# Substitutions in a nanobody against CheW

The target is the chemotaxis protein CheW from Eubacteriales: MRDEQVVIFQMGVEQYAVPMSAVREIIVPPQIRSVPNAKGHVRGIISLRTKVITVLNLAQLLKLDSISSVTELQRRIVVLEDKEVLLGIEVDEVKEVLDIARYELEPPPAAVGRETFLDGILNLGERLILMLNVPALFAS

The starting nanobody, numbered sequentially along its chain, is: QVQLQESGGGLVQPGGSLRLSCAASGTSLGYVDMGWYRQAPGKERELVASIFYDIGPSYAESVEGRFTISRDNVKNTLYLQMNSLKPEDTAMYYCRDSYDDSWGQGTQVTVSS

Folding the sequences together gives this model.
Amino acid sequence: MRDEQVVIFQMGVEQYAVPMSAVREIIVPPQIRSVPNAKGHVRGIISLRTKVITVLNLAQLLKLDSISSVTELQRRIVVLEDKEVLLGIEVDEVKEVLDIARYELEPPPAAVGRETFLDGILNLGERLILMLNVPALFAS
Amino acid sequence: QVQLQESGGGLVQPGGSLRLSCAASGTSLGYVDMGWYRQAPGKERELVASIFYDIGPSYAESVEGRFTISRDNVKNTLYLQMNSLKPEDTAMYYCRDSYDDSWGQGTQVTVSS
């Protein structure tokens, strides 16, 4: 059941998803501290209780336009976990949980330069949802 | 479909408590991102607390430890329990889900010494 659920979130005009099993926490964004000389796709770090967590600039990593139709008010940090390592992604808006058991994951377009970070596309007819490759985010 | 109606505000002394309610009709609250927001006079609206599915809640630093967001799926109602209230908590409070495209009227909380 849980392996068939995804968290859907907004980045610009596109919808993305991660498996529910990869999500540790979704938080109201605290102040993100800049890190000198960090990679360009690193937004900064946050302190969550006793842990320091790197937050990615997902828009830069995916080479998206920086313009968002959603205000800062709706932004969240989604804290992902892989093999006990934590990673934050700042998203424009968290939307919903979706059960994807009845949908097929289609291959991502090879031409867009972000296929490294996508596991595929969920086609719901009137909407397309881009499934993120969570291990690839951790390896970035 | 989803209509959200805030209630439970009022006048309270510093150190007091209030419980805000957000009644929903239509779509179930359990599958979308829900939040409580507030706007004090002369200030911008701010996110106070959020809750999403069965992932635990999150709070703005200014209210953590004093406010508790919760959800009753049987009553289809979102709550904000506000304890240890301070004058700076005085604001109009709003609930909103991830699919709302406008703000309701809200419910006024006034903390006055």

Every structure here is predicted, and every binding outcome is inferred from those predictions rather than measured.

## Phenylalanine 52 to leucine, tyrosine 53 to phenylalanine, tyrosine 99 to leucine

How does the starting nanobody fare with these three aromatic residues replaced?

It ranks far worse, with no reliable pose on CheW. Originally, binder Phe52 lies against target Val7, Ile26, Val94, Glu96 and Val97, while Tyr53 and Tyr99 hydrogen-bond to target Gln5 and Glu96, respectively. Both hydroxyls disappear, but no single substitution can be blamed yet.

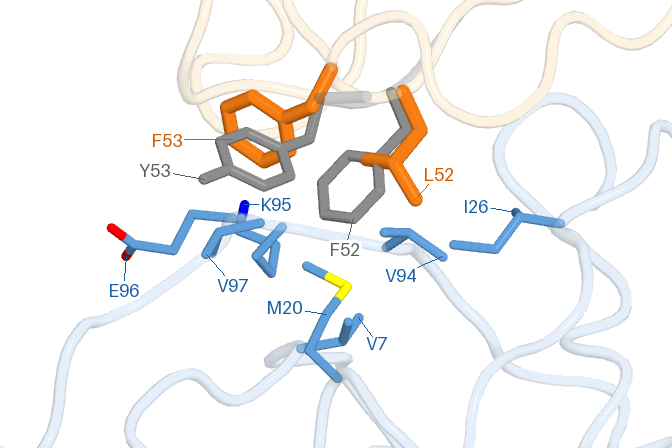
Leu52 and Phe53 are overlaid on the earlier pose near target Val7, Met20 and Val97, with old side chains gray, new ones orange and target residues blue. Each close-up shows one of several predicted models, with close polar atoms joined by dashes; a bond that most other predictions lack is treated as absent in the text.

## Aspartate 33 to phenylalanine, serine 50 to aspartate, tyrosine 53 to valine

What follows from these changes across CDR1 and CDR2?

Predicted affinity falls sharply, and the placement becomes uncertain. Phenylalanine cannot keep binder Asp33's salt bridge to target Arg76, and valine lacks Tyr53's ring and hydroxyl. A new carboxylate at binder position 50, which only grazes Arg76, evidently does not compensate.

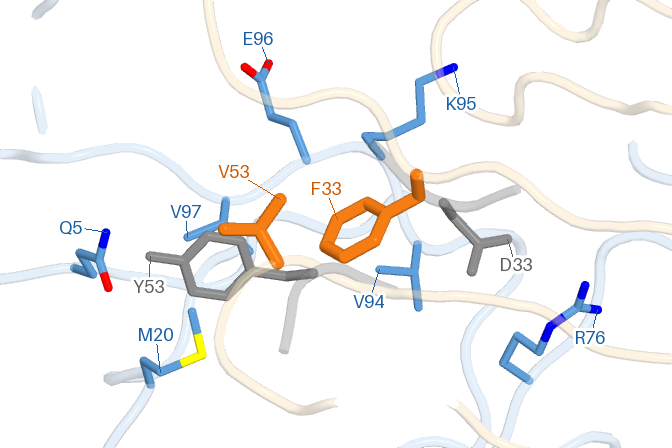
Phe33 and Val53 appear with target Gln5, Met20 and Arg76.

## Isoleucine 55 to valine, serine 58 to lysine, arginine 96 to serine

How does the nanobody respond to shortening two side chains and lengthening a third?

It underperforms badly in silico, yielding no trustworthy complex. Binder Ile55 rests on target Met20, Val23, Glu25 and Ile26, where valine may fill less space. Lysine removes the Ser58 hydroxyl beside the target's Val28 backbone. Binder Arg96 only brushes target Gln74, so the CDR2 substitutions are likelier suspects.

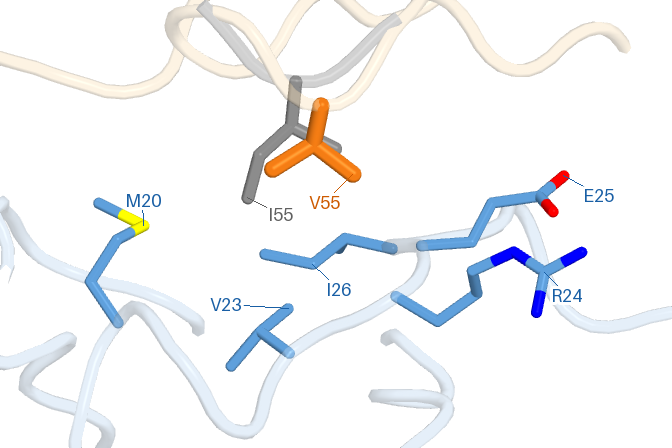
Isoleucine 55 to valine is overlaid on the earlier pose near target Met20, Val23 and Ile26.

## Tyrosine 99 to leucine

What does this CDR3 substitution do alone?

It is computed to be strongly unfavorable, leaving no dependable pose. Binder Tyr99 lies along target Lys95 and Glu96 and hydrogen-bonds to the latter. A purely hydrocarbon side chain probably suits this charged surface poorly.

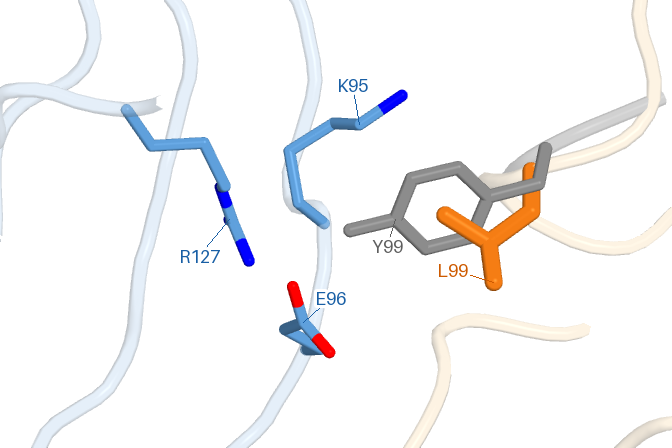
Tyrosine 99 to leucine is shown beside target Lys95 and Glu96.

## Tyrosine 53 to phenylalanine, serine 58 to valine, tyrosine 99 to leucine

What happens when three hydroxyl-bearing residues become nonpolar?

The design ranks far worse and cannot be placed with confidence. These binder residues originally hydrogen-bond to target Gln5, the Val28 backbone and Glu96, respectively. Since Leu99 is damaging alone, little can be concluded about the other two.

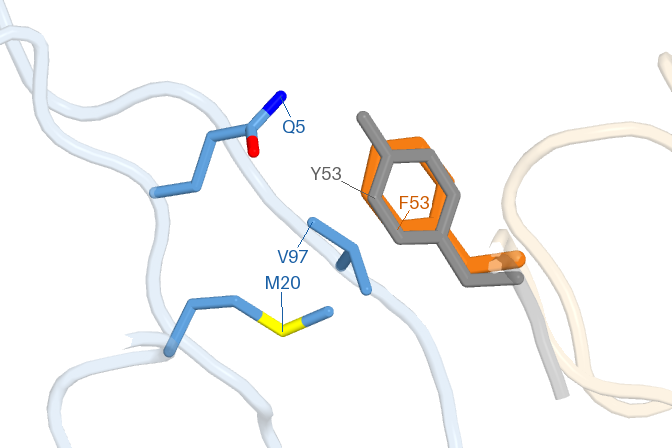
Tyrosine 53 to phenylalanine is shown with target Gln5, Met20 and Val97.

## Aspartate 33 to asparagine, tyrosine 53 to isoleucine

How do an amide in CDR1 and a branched side chain in CDR2 compare with the originals?

Predicted affinity falls steeply, and no convincing pose emerges. Asparagine keeps binder Asp33's shape but loses the charge that pairs with target Arg76. Isoleucine cannot make Tyr53's hydrogen bond to target Gln5. Either loss could matter, and the starting design remains the running best.

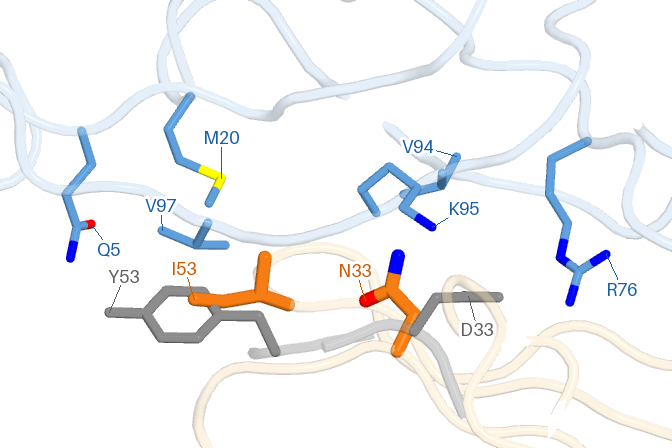
Ile53 and Asn33 are overlaid on the earlier pose near target Gln5 and Arg76.

## Valine 32 to threonine

What is the effect of swapping a methyl for a hydroxyl in CDR1?

The design ranks better and becomes the running best, so Thr32 is carried forward. Both the old and new binder residues make only marginal contact with target Lys95 and Glu96. The contacts do not explain the gain.

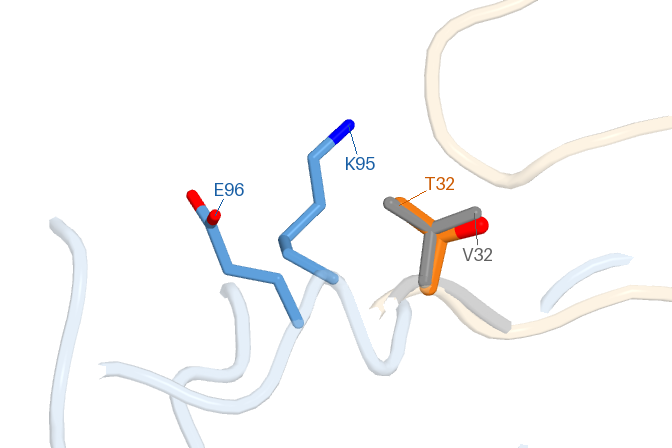
Valine 32 to threonine is shown near target Lys95 and Glu96.

## Phenylalanine 52 to leucine, serine 98 to glutamine, tyrosine 99 to lysine

How does the running best fare with one CDR2 and two CDR3 substitutions?

The new design outperforms it in silico, and all three are carried forward. Binder Leu52 covers less than phenylalanine, keeping target Glu96 and Val97. Binder Gln98 retains a main-chain hydrogen bond to target Lys95 and bonds to the backbones of Gln74 and Val94. Binder Lys99 rests against target Glu96 without tyrosine's hydrogen bond, though its positive charge may suit that neighbor.

Elsewhere, binder Asp101 gains a salt bridge to target Lys95 but approaches the like-charged Glu93, and binder Asp54 loses its bridge to target Arg2. The credit belongs to the combination.

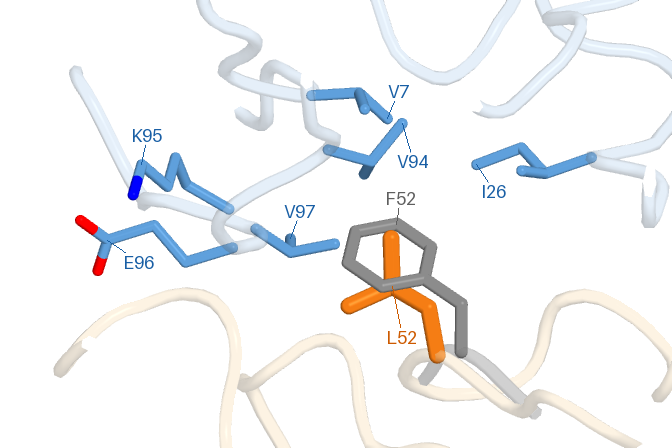
Phenylalanine 52 to leucine is shown among target Val7, Ile26, Glu96 and Val97.

## Aspartate 33 to isoleucine, glutamine 98 to serine

What comes of a hydrophobic residue at 33 alongside the original serine at 98?

The pair is computed to be highly unfavorable, with no credible pose. Isoleucine removes the salt bridge to target Arg76, and serine shortens the side chain that reaches the target's Gln74 and Val94 backbones. Earlier designs dock with Ser98, making Ile33 the likelier cause.

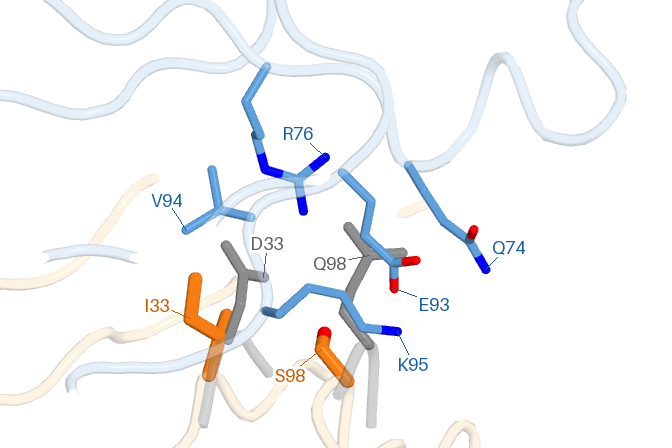
Ser98 and Ile33 appear with target Gln74, Arg76 and Val94.

## Serine 58 to proline

How does CDR2 respond to a proline here?

The design ranks far worse and has no reliable placement. Binder Ser58 touches target Ile27 and hydrogen-bonds to the Val28 backbone. Proline has neither a hydroxyl nor a backbone NH to donate, and it may also distort the chain.

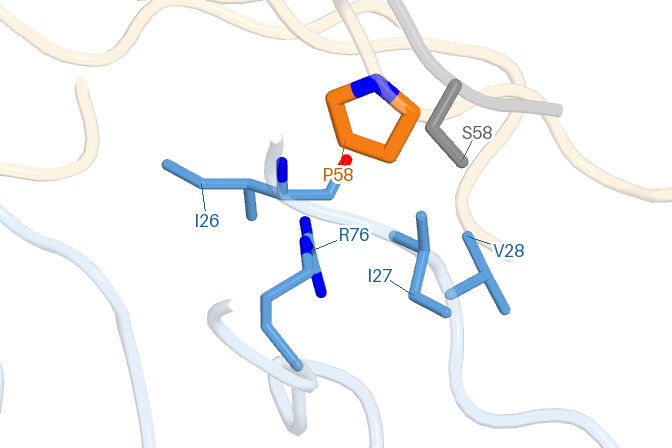
Serine 58 to proline is shown beside target Ile27 and Val28.

## Glycine 56 to serine, serine 58 to methionine

What does enlarging two small CDR2 residues do?

Predicted affinity falls a long way, and the pose becomes doubtful. Binder Gly56 just skims target Ile26, and serine could crowd that spot or restrict the loop. Methionine brings bulk and no hydroxyl to the target's Val28 backbone. Their effects cannot be separated.

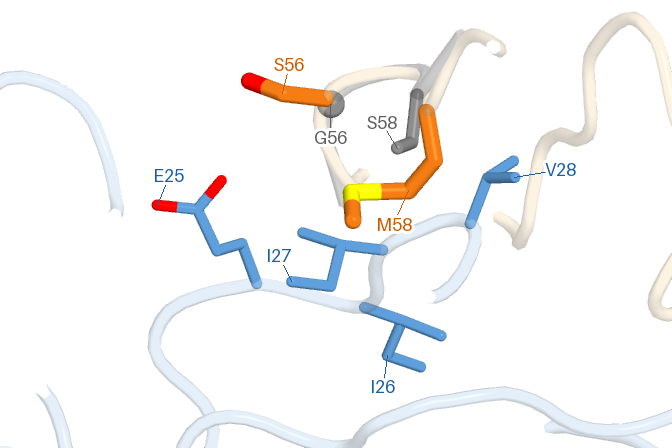
Met58 and Ser56 are overlaid on the earlier pose near target Ile26, Ile27 and Val28.

## Tyrosine 53 to phenylalanine

What happens when only this hydroxyl is removed?

The design underperforms by a wide margin in silico, with no dependable complex. Phenylalanine keeps the ring that binder Tyr53 lays against target Met20 and Val97, but cannot make its side-chain hydrogen bond to Gln5. That bond therefore seems important, consistent with the valine and isoleucine designs.

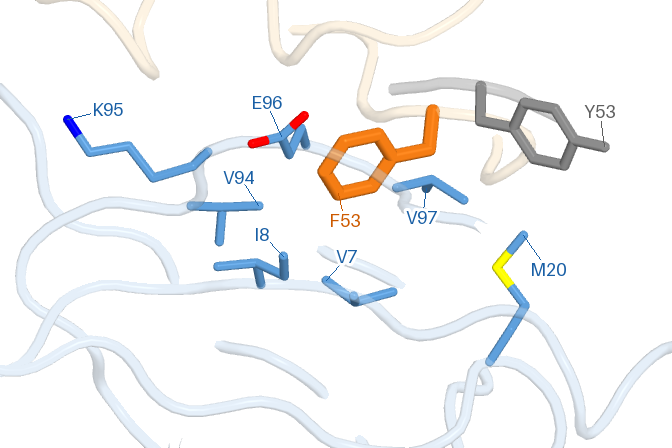
Tyrosine 53 to phenylalanine is overlaid on the earlier pose near target Val7, Met20 and Val97.

## Leucine 52 to tyrosine

How does an aromatic ring fare back at position 52, this time with a hydroxyl?

It is computed to be very unfavorable, and the nanobody no longer docks convincingly. Binder Leu52 contacts target Glu96 and Val97, and the earlier phenylalanine also reaches Val7, Ile26 and Val94. As both are accommodated, tyrosine's hydroxyl may be too long or too polar for this largely hydrophobic site.

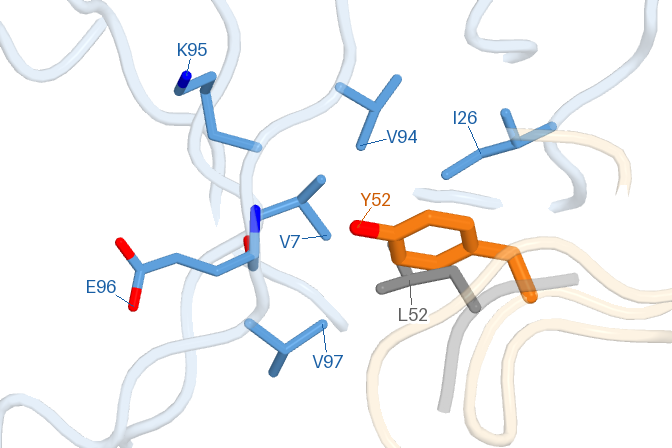
Leucine 52 to tyrosine is shown among target Val7, Ile26, Val94 and Val97.

## Isoleucine 55 to phenylalanine, glutamine 98 to serine

What results from a ring at 55 together with serine at 98?

Predicted affinity rises, making this design the running best. Binder Phe55 keeps isoleucine's contacts with target Met20 and Ile26 and trades Glu25 for Val7 and Val23, plausibly filling the hydrophobic patch better. Binder Ser98 gives up glutamine's bonds to target Gln74 and Val94, but touches Glu93 and keeps the main-chain bond to Lys95.

Binder Ser50 also gains a hydrogen bond to target Arg76, and binder Glu61 meets target Pro30, although binder Arg96 nears the like-charged target Lys95. Neither substitution is tested alone, and both are kept.

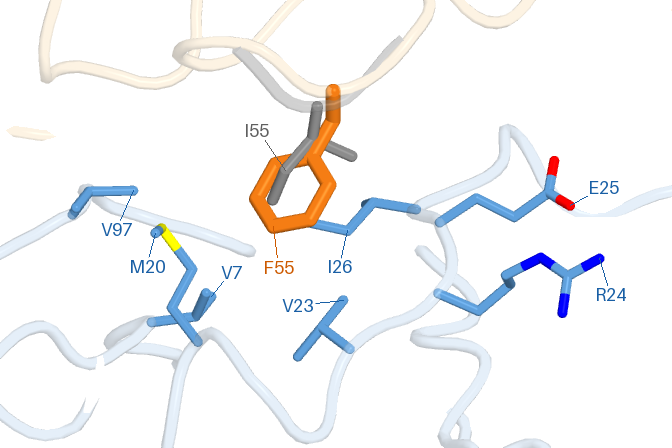
Isoleucine 55 to phenylalanine is shown with target Val7, Met20, Val23 and Ile26.

## Aspartate 33 to threonine, lysine 99 to leucine

What is the effect of neutralizing these two charges?

The design ranks far worse than the running best, without a trustworthy pose. Threonine cannot form binder Asp33's salt bridge to target Arg76. Leucine replaces binder Lys99 beside target Glu96, and it is already damaging alone in the starting design. Both may contribute.

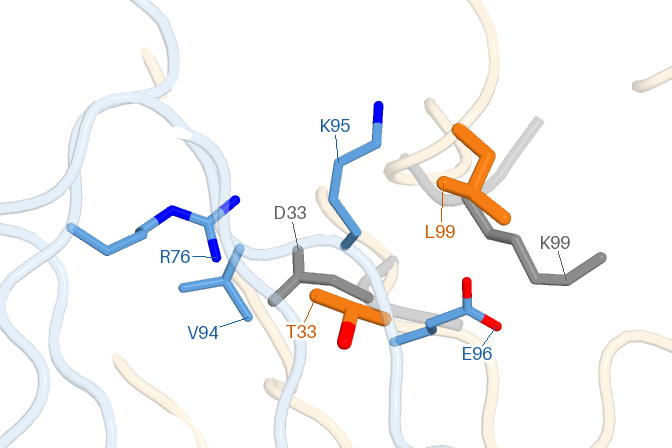
Thr33 and Leu99 are overlaid on the earlier pose near target Arg76 and Glu96.

## What CheW wants from a binder

The overall best design carries valine 32 to threonine, phenylalanine 52 to leucine, isoleucine 55 to phenylalanine and tyrosine 99 to lysine. It ranks far better than the start and has a confidently predicted interface.

Its sequence is: QVQLQESGGGLVQPGGSLRLSCAASGTSLGYTDMGWYRQAPGKERELVASILYDFGPSYAESVEGRFTISRDNVKNTLYLQMNSLKPEDTAMYYCRDSKDDSWGQGTQVTVSS

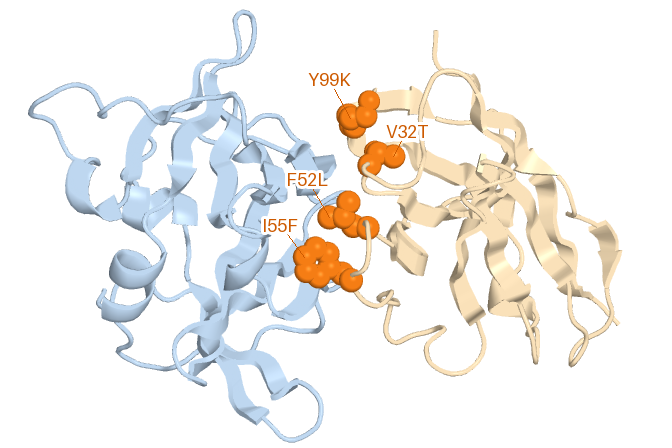
The whole complex is shown with CheW pale blue, the nanobody pale orange and side chains that differ from the start as orange spheres.

The predictions favor a binder that pairs with the target's strand at Lys95 and Val97, here through the backbones of Tyr31, Asp33 and Ser98. They also favor covering the target's hydrophobic Val7, Met20, Ile26 and Val97, with leucine or phenylalanine at binder position 52 and a large nonpolar residue at 55. Framework Tyr37, Arg45 and Trp103 meet target Leu73, though their importance is untested.

Among the binder's polar residues, the predictions favor Tyr53 for target Gln5, Ser58 for the Val28 backbone, and lysine or tyrosine at 99 beside Glu96. Thr32 helps for unclear reasons. Binder Asp33 also looks worth keeping for target Arg76, although it is only ever replaced alongside other substitutions.

The clearest things to avoid, each computed to be strongly unfavorable alone, are tyrosine at binder position 52, phenylalanine at 53, proline at 58 and leucine at 99.